Researcher: An aspartate sits beside a cluster of nonpolar side chains on a helical face of the target, a putative pterin-4-alpha-carbinolamine dehydratase from Cyanophyceae. The binder is a nanobody, with residues numbered sequentially rather than by an antibody scheme.

The target sequence is: MAQLLSATEIQEKVGQLSGWHLEGKEIRCQKTFKDFVEAIAWVNKLVEPAEAAGHHPDITISYNKVIVSLTTHDAGGLTELDFDLATVISSL

The starting nanobody is: QVQLQESGGGLVQAGGSLRLSCTTSGFDSRRLYLSWFRQAPGEEREFVGAIVERFRVIYYADSVKGRFTISRDNAKNTFYLQMNSLKTEDTAVYYCAAARLGNGQIPSPESQDYWGQGTQVTVSS

Structure prediction before any mutation:
Amino acid sequence: MAQLLSATEIQEKVGQLSGWHLEGKEIRCQKTFKDFVEAIAWVNKLVEPAEAAGHHPDITISYNKVIVSLTTHDAGGLTELDFDLATVISSL
Amino acid sequence: QVQLQESGGGLVQAGGSLRLSCTTSGFDSRRLYLSWFRQAPGEEREFVGAIVERFRVIYYADSVKGRFTISRDNAKNTFYLQMNSLKTEDTAVYYCAAARLGNGQIPSPESQDYWGQGTQVTVSS
């Protein structure tokens, strides 16, 4: 079971991720694509890692912009799983 | 502790195929990328491909996409690179490597925690 990270651990891990920022009890990134087709194609790449981990981000799609948010609801905040999945998402 | 050992290198004609193996031990798959890199003489190590088994994601460098395939057999603790349609520019020492997750980037030589010894692949014309 994933454990809540301390504020210090969160600050360090967010500092190591490019393109993600802390927002309350979650981390978020935004990607902008050429068009809606490319945005949806990218979102479909999130399916396999999320399913494999049993851990699913919140995803908002506004035409060519996609916001991805991660938190561990059962833990009430951020865990290592959120940061590990964010790392994979950043490399898709 | 993690140890990596490559095998399967050799001499092959252009257009041919070769499969490299990397045997792993001391491995905790929950936290590690497994990667292939290659290095031609006088050049820096170049990323070839990686697998993150926890998330069932495989990455390839553009130069090998469609020609190389990464796979893993967890029962044998073995990580493979199947190389098809080989070109003379694929000639290099090939390394398997492992790194911890959390760096937020495509694996680079600087981000690897563990390296194998390397195996030579030579593609003749």
């Amino acid at each position: 079971m994933a454990q809540l990270l301390s504020a210090t651990e969160i600050q360090e891990k967010v500092g190591q991720l490019s393109g993600w920022h802390l927002e309350g009890k979650e981390i978020r990134c935004q990607k902008t694509f050429k068009d809606f087709v490319e945005a949806i194609a990218w979102v479909n790449k999130l399916v396999e890692p999320a399913e494999a981990a049993g851990h699913h981000p919140d995803i908002t799609i506004s035409y060519n912009k996609v916001i991805v948010s991660l938190t561990t609801h059962d833990a009430g905040g951020l865990t290592e799983l959120d940061f590990d999945l964010a790392t994979v998402i950043s490399s898709l | 502790q993690v140890q990596l050992q490559e095998s399967g290198g050799g001499l092959v004609q252009a257009g041919g195929s070769l499969r490299l193996s990397c045997t792993t031990s001391g491995f905790d798959s929950r936290r590690l990328y497994l990667s292939w890199f290659r290095q031609a003489p006088g050049e820096e190590r170049e990323f070839v491909g990686a697998i993150v088994e926890r998330f069932r994601v495989i990455y390839y460098a553009d130069s090998v996409k469609g020609r190389f395939t990464i796979s893993r057999d967890n029962a044998k603790n073995t990580f493979y690179l199947q190389m098809n349609s080989l070109k003379t520019e694929d000639t290099a020492v090939y390394y398997c490597a492992a790194a911890r997750l959390g760096n937020g980037q495509i694996p680079s030589p600087e981000s690897q925690d563990y390296w194998g010894q390397g195996t030579q692949v030579t593609v003749s014309s």

How do they meet?

Modeller: All the structures and outcomes here are computed predictions, with no experimental test behind them. That aspartate is target D84. It forms salt bridges with binder R31 in CDR1 and R54 in CDR2, and touches L101 in CDR3. Binder F55 nestles among target P49, A53, L81, D84, L85 and V88. Further along CDR2, R56 pairs with target E48, V57 rests on target P49 and V88, and Y59 hydrogen bonds to the backbone of V88.

Researcher: What does R31H/F55Y do to the nanobody?

Modeller: It is predicted to impair binding severely. Histidine is mostly neutral, a poor substitute in R31's salt bridges to target E80 and D84, while tyrosine brings a hydroxyl into F55's largely nonpolar surroundings. Either could be responsible, but the variant has no reliable pose in which to check.

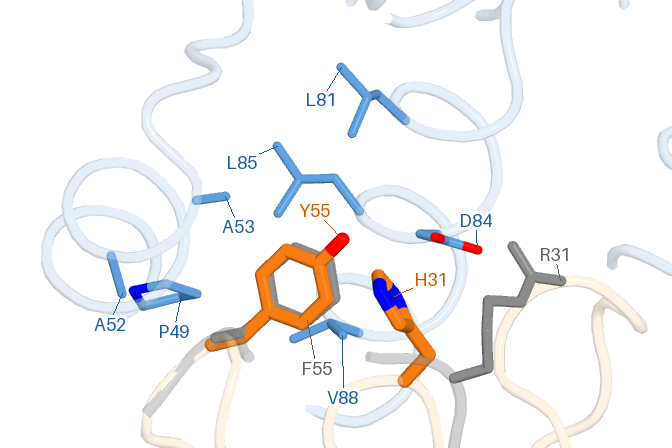
F55Y and R31H are shown with old side chains in gray, new ones in orange, and target residues including P49, D84 and V88 in blue. These views use one predicted model apiece and draw its polar contacts as dashes; only those that persist from model to model count as bonds in the text.

Researcher: How about F55L/G102I?

Modeller: Predicted binding is greatly impaired, and the binder's placement becomes uncertain. Leucine is hydrophobic but lacks the broad ring that reaches from target P49 to V88. In CDR3, G102 only grazes target Q16 and T87, and isoleucine there might crowd or stiffen the loop.

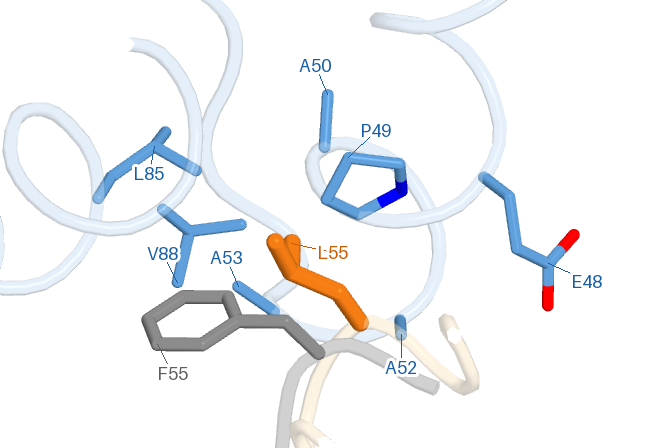
F55L is overlaid on the earlier pose near target P49, A53, L85 and V88.

Researcher: And F55L together with Y59N?

Modeller: This too is predicted to impair binding heavily, with no dependable pose. Besides losing the ring at 55, it removes the tyrosine that lies against target S91. Asparagine can form hydrogen bonds, but is probably too short to reach the backbone of target V88.

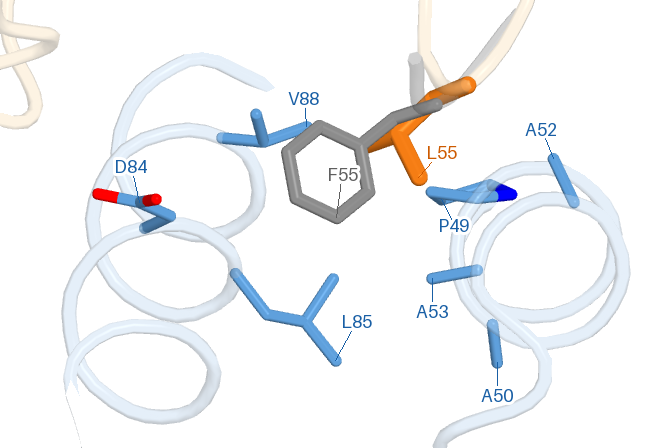
F55L appears on the earlier pose beside target P49, D84, L85 and V88.

Researcher: What happens with Y33S/R56N?

Modeller: The pair is expected to impair binding sharply. Binder R56 lies along target E48 and A52, and a short, neutral asparagine cannot keep its salt bridge. Y33 in CDR1 has no consistent target contact here, though it may support neighbouring loops. The new contacts are too uncertain to describe.

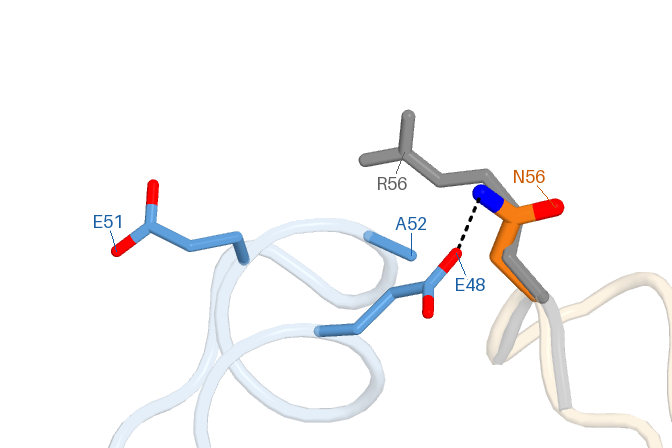
R56N is shown with target E48, E51 and A52.

Researcher: Where does R31H/R54W rank?

Modeller: Far below the start: it is predicted to impair binding and has no convincing placement. Both arginines that pair with target D84 disappear at once, which may leave that acid without a countercharge. The bulk of tryptophan could also contribute.

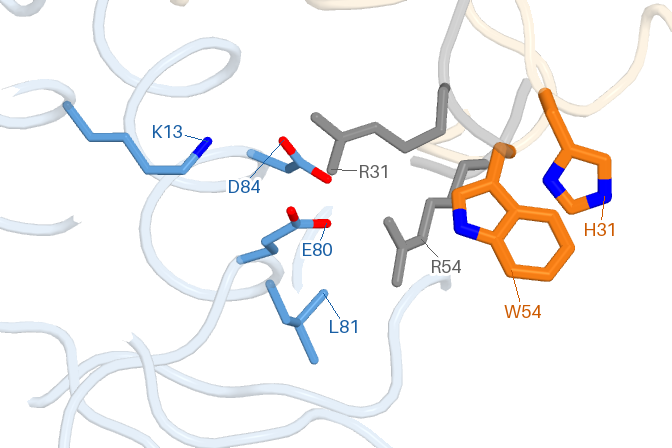
R54W and R31H are laid onto the earlier pose with target K13, E80, L81 and D84.

Researcher: What is the outcome for F55T/V57L?

Modeller: Modelled binding is strongly impaired, and no clear arrangement emerges. Small, polar threonine would cover little of the patch under F55. Leucine at 57 is longer than valine and may fit less neatly against target P49 and V88.

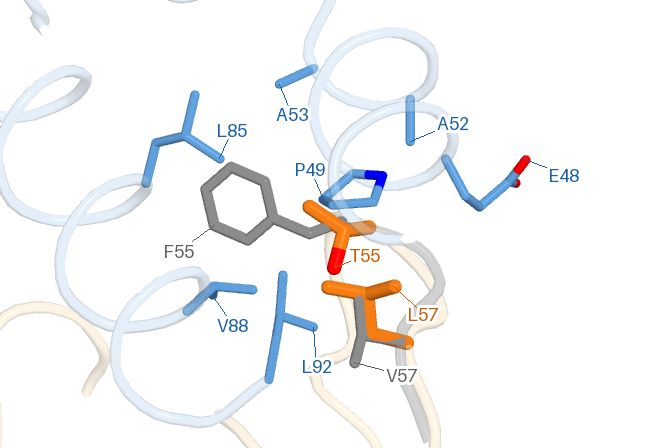
F55T and V57L are superimposed on the earlier pose near target P49, A53, V88 and L92.

Researcher: And for F55Y/V57L?

Modeller: Again the changes are predicted to impair binding greatly. The ring survives, but an added hydroxyl and a longer neighbour may overfill the space over target P49 and V88, which both original residues touch. Without a trustworthy pose, that remains an inference.

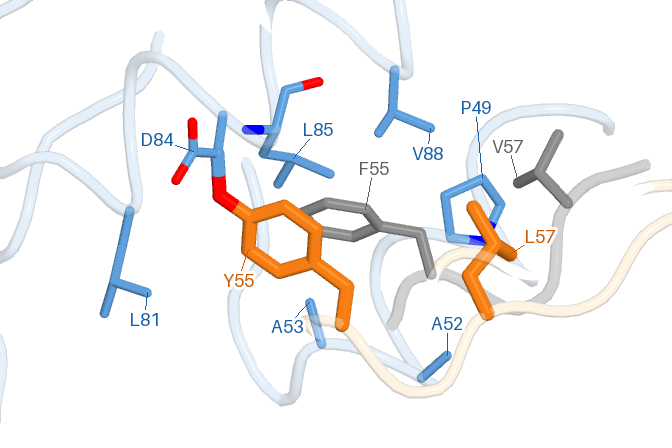
F55Y and V57L are shown against target P49, A53, L81 and V88.

Researcher: How does F55L/Y59V/G102P/G104D fare?

Modeller: It is predicted to impair binding substantially, leaving the pose unresolved. CDR2 loses two aromatic contacts and the hydroxyl that bonds to target V88. CDR3 trades two glycines that skim target T87 for a rigid proline and a charged aspartate. The effects cannot be separated.

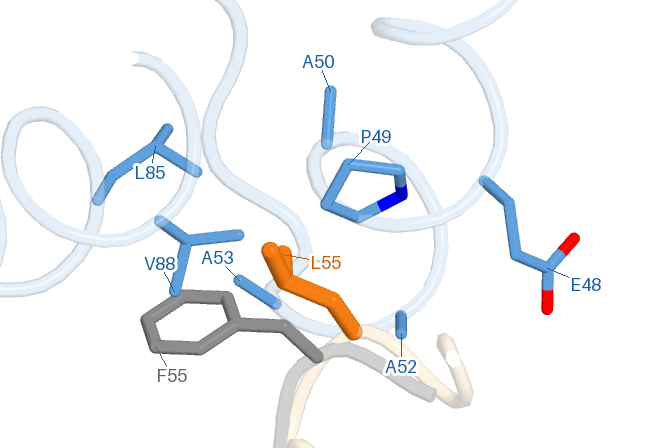
F55L is placed on the earlier pose among target E48, P49, A53 and V88.

Researcher: What about L32Y/Q112Y?

Modeller: Binding is predicted to be badly impaired, with no settled placement. Neither L32 in CDR1 nor Q112 in CDR3 consistently touches the target, so the contacts do not explain this result.

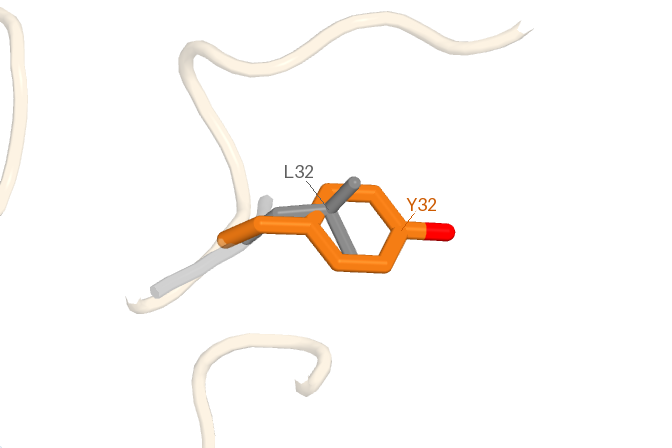
L32Y is overlaid on the earlier pose, with no target residue near enough to draw.

Researcher: And Y33H/F55D/R56Q/G104S?

Modeller: That is predicted to impair binding severely, so the start remains the best design so far. No reliable pose results, but aspartate at 55 would put a negative charge on a nonpolar patch near target D84, and glutamine at 56 gives up the salt bridge to target E48. The roles of the other two changes are unclear.

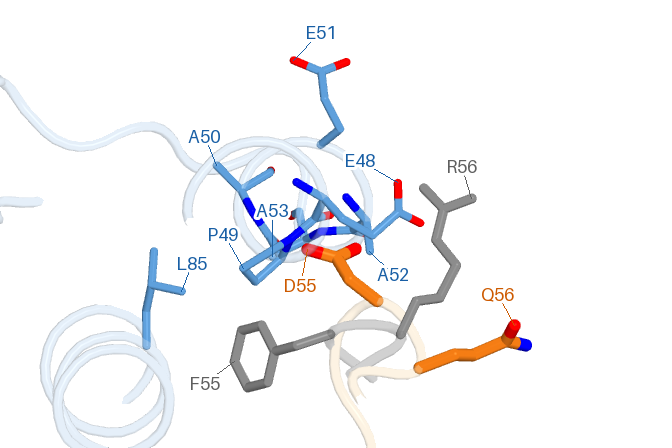
F55D and R56Q are set on the earlier pose near target E48, P49, A53 and L85.

Researcher: What does R54F/N103T do?

Modeller: It is predicted to improve binding greatly and becomes the best design so far. Position 54 exchanges its salt bridge with target D84 for packing against A53 and L81, plausibly extending the nonpolar contact beside binder F55. T103 in CDR3, like the asparagine, only brushes the target around Q16 and T87. Elsewhere, binder Y33 and the G104 backbone gain hydrogen bonds to target S91, and binder L101 meets target T87. Neither change can be credited alone, and both carry forward.

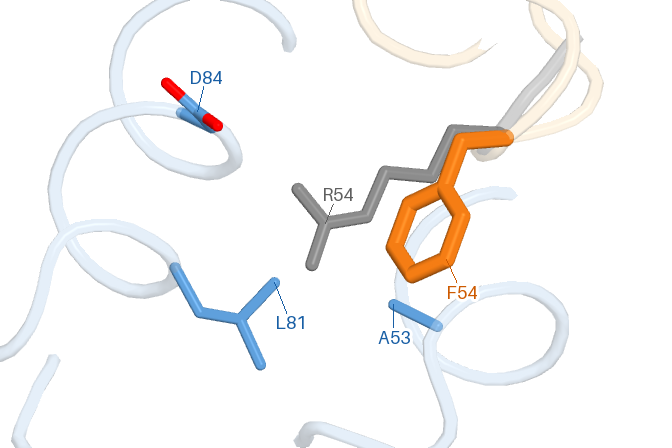
R54F is shown with target A53, L81 and D84.

Researcher: From that design, how does Y33E/Y59P compare?

Modeller: It is expected to impair binding drastically, and the pose becomes unreliable. Binder Y33 touches target T87 and bonds to S91, while Y59 covers target S91 and L92 and bonds to V88. Glutamate and proline lack those aromatic surfaces, and proline may also distort the strand.

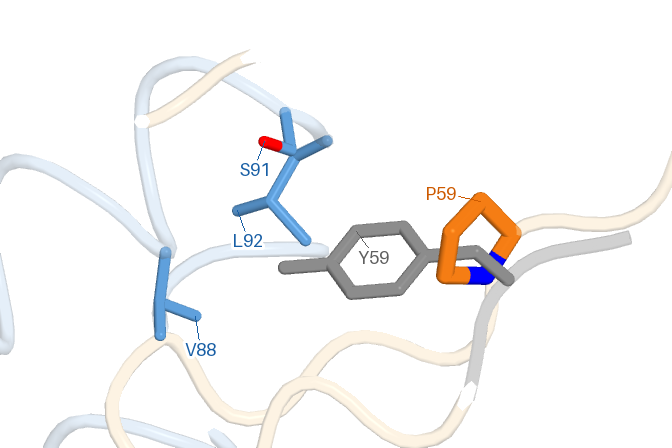
Y59P is laid onto the earlier pose beside target V88, S91 and L92.

Researcher: What about Y33F/Y59W/L101F/G102F?

Modeller: Predicted binding is heavily impaired, with no credible pose. Both hydrogen-bonding tyrosine hydroxyls are removed. Binder L101 already lies against target D84 and T87, and the G102 backbone now bonds to T87, so two phenylalanines may be too bulky for that close approach.

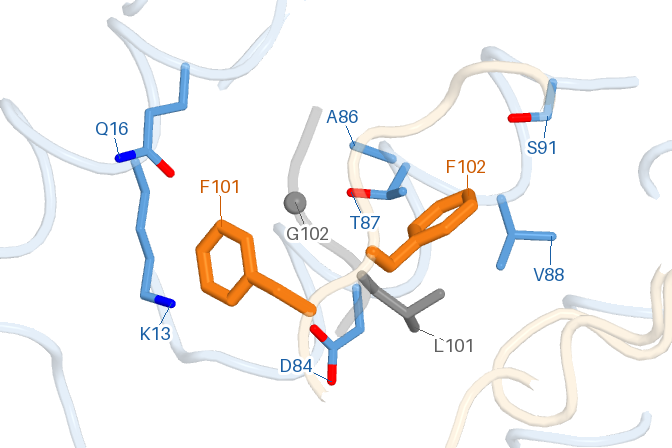
G102F and L101F are superimposed on the earlier pose near target Q16, D84, T87 and V88.

Researcher: How does F54R/T103I come out?

Modeller: It is predicted to impair binding and is set aside. R54 regains its salt bridge to target D84 at the cost of the ring's packing, and I103 settles against target Q16, L17 and F83. The binder's G104 backbone gains a bond to target T87, but R31 loses its bridge to D84, and Y33 and Y59 lose their hydrogen bonds to target S91 and V88. Those losses may outweigh the gains.

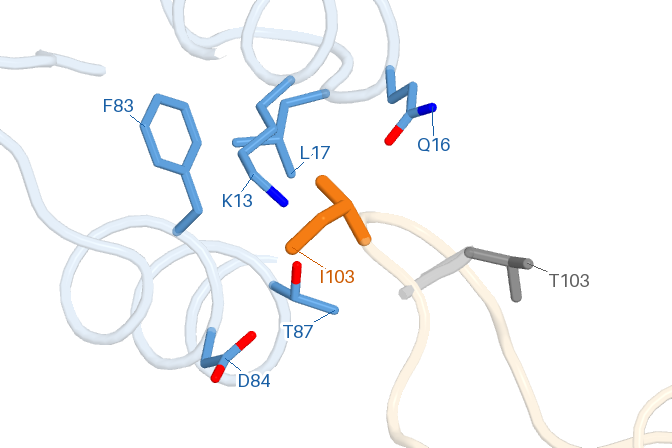
T103I is shown near target Q16, L17, F83 and T87, with the old binder laid onto the new pose.

Researcher: And V57M/T103M?

Modeller: These changes are also predicted to impair binding, and neither is kept. M57 retains contact with target P49 but loses V88, while M103 merely grazes target Q16 and T87. Hydrogen bonds from binder Y59 to target V88 and from binder G104 to target S91 disappear, suggesting that the longer side chains disturb the fit.

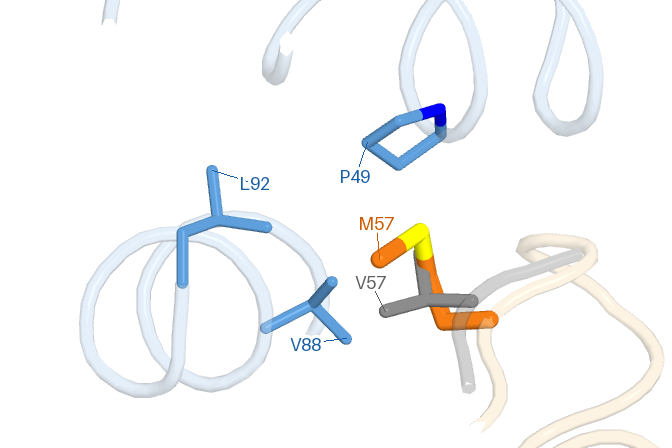
V57M is shown beside target P49, V88 and L92.

Researcher: What is the result of F54R/P107L?

Modeller: Predicted binding improves, making this the best design so far. R54 leaves target A53 and L81 to lie against D84 and pair with its charge. In CDR3, L107 reaches target S91, whereas proline has no lasting contact. Binder T103 now rests on target K13 and Q16 and bonds through its backbone to T87. The price is binder R31's bridge to D84 and the bonds from Y33 and G104 to S91.

Since F54R appears in both a worse and a better variant, its effect cannot be read in isolation. Replacing proline may let CDR3 sit more closely.

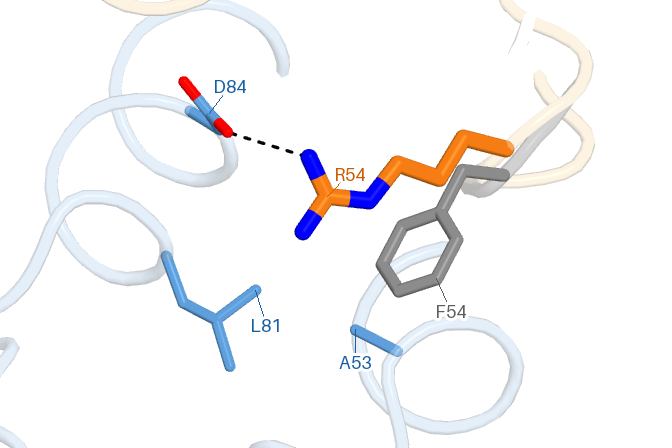
F54R is shown with target A53, L81 and D84.

Researcher: With those retained, what does R31K/E53V/T103I/Q105N do?

Modeller: It is predicted to improve binding further, and all four changes are kept. Position 31 loses a faint contact with target E80, and binder position 53 has no regular contact before or after. I103 keeps threonine's packing against target K13 and Q16 and its backbone bond to T87. Position 105 shifts from grazing target S18 to grazing S91. These contacts do not explain the gain. T103I also occurs in a worse variant, so isoleucine is no guarantee of improvement.

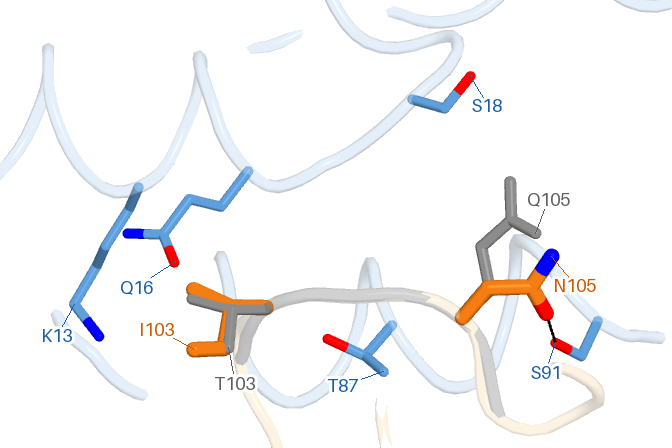
T103I and Q105N are shown with target K13, Q16, S18, T87 and S91.

Researcher: Which variant ranks highest overall?

Modeller: That one, with predicted binding greatly improved over the start. Its net changes are R31K/E53V/N103I/Q105N/P107L, and its sequence is: QVQLQESGGGLVQAGGSLRLSCTTSGFDSRKLYLSWFRQAPGEEREFVGAIVVRFRVIYYADSVKGRFTISRDNAKNTFYLQMNSLKTEDTAVYYCAAARLGIGNILSPESQDYWGQGTQVTVSS

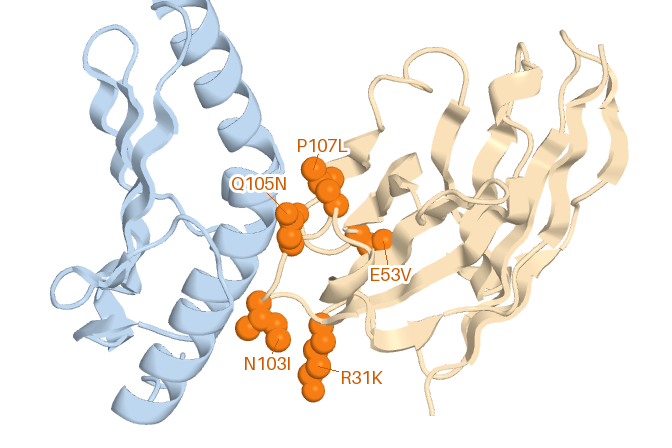
The final complex is shown with the target in pale blue, the binder in pale orange, and side chains that differ from the start as orange spheres.

Researcher: So what does this target want from a binder?

Modeller: The predictions favor a nonpolar CDR2 centre with charged edges. That means phenylalanine at 55 on the patch around target P49, L85 and V88, compact valines at 52 and 57 against V88, and tyrosine at 59 bonding to that residue's backbone. Arginine at 56 complements target E48. Position 54 can use either arginine against target D84, as the top design does, or phenylalanine against target A53 and L81.

In CDR3, they favor a loop lying close enough to use its backbone, with G102, I103 and G104 together bonding to target D84, T87 and Q16. Aliphatic side chains at 101, 103, 106 and 107 supply the packing around those bonds.

They argue against replacing F55 or Y59, lengthening V57, neutralizing R56, or putting bulky or rigid residues at 102. Variants that replace Y33 also fare poorly. Each of those changes comes in combination with others, so these are patterns across variants, and keeping F55 is the most often supported.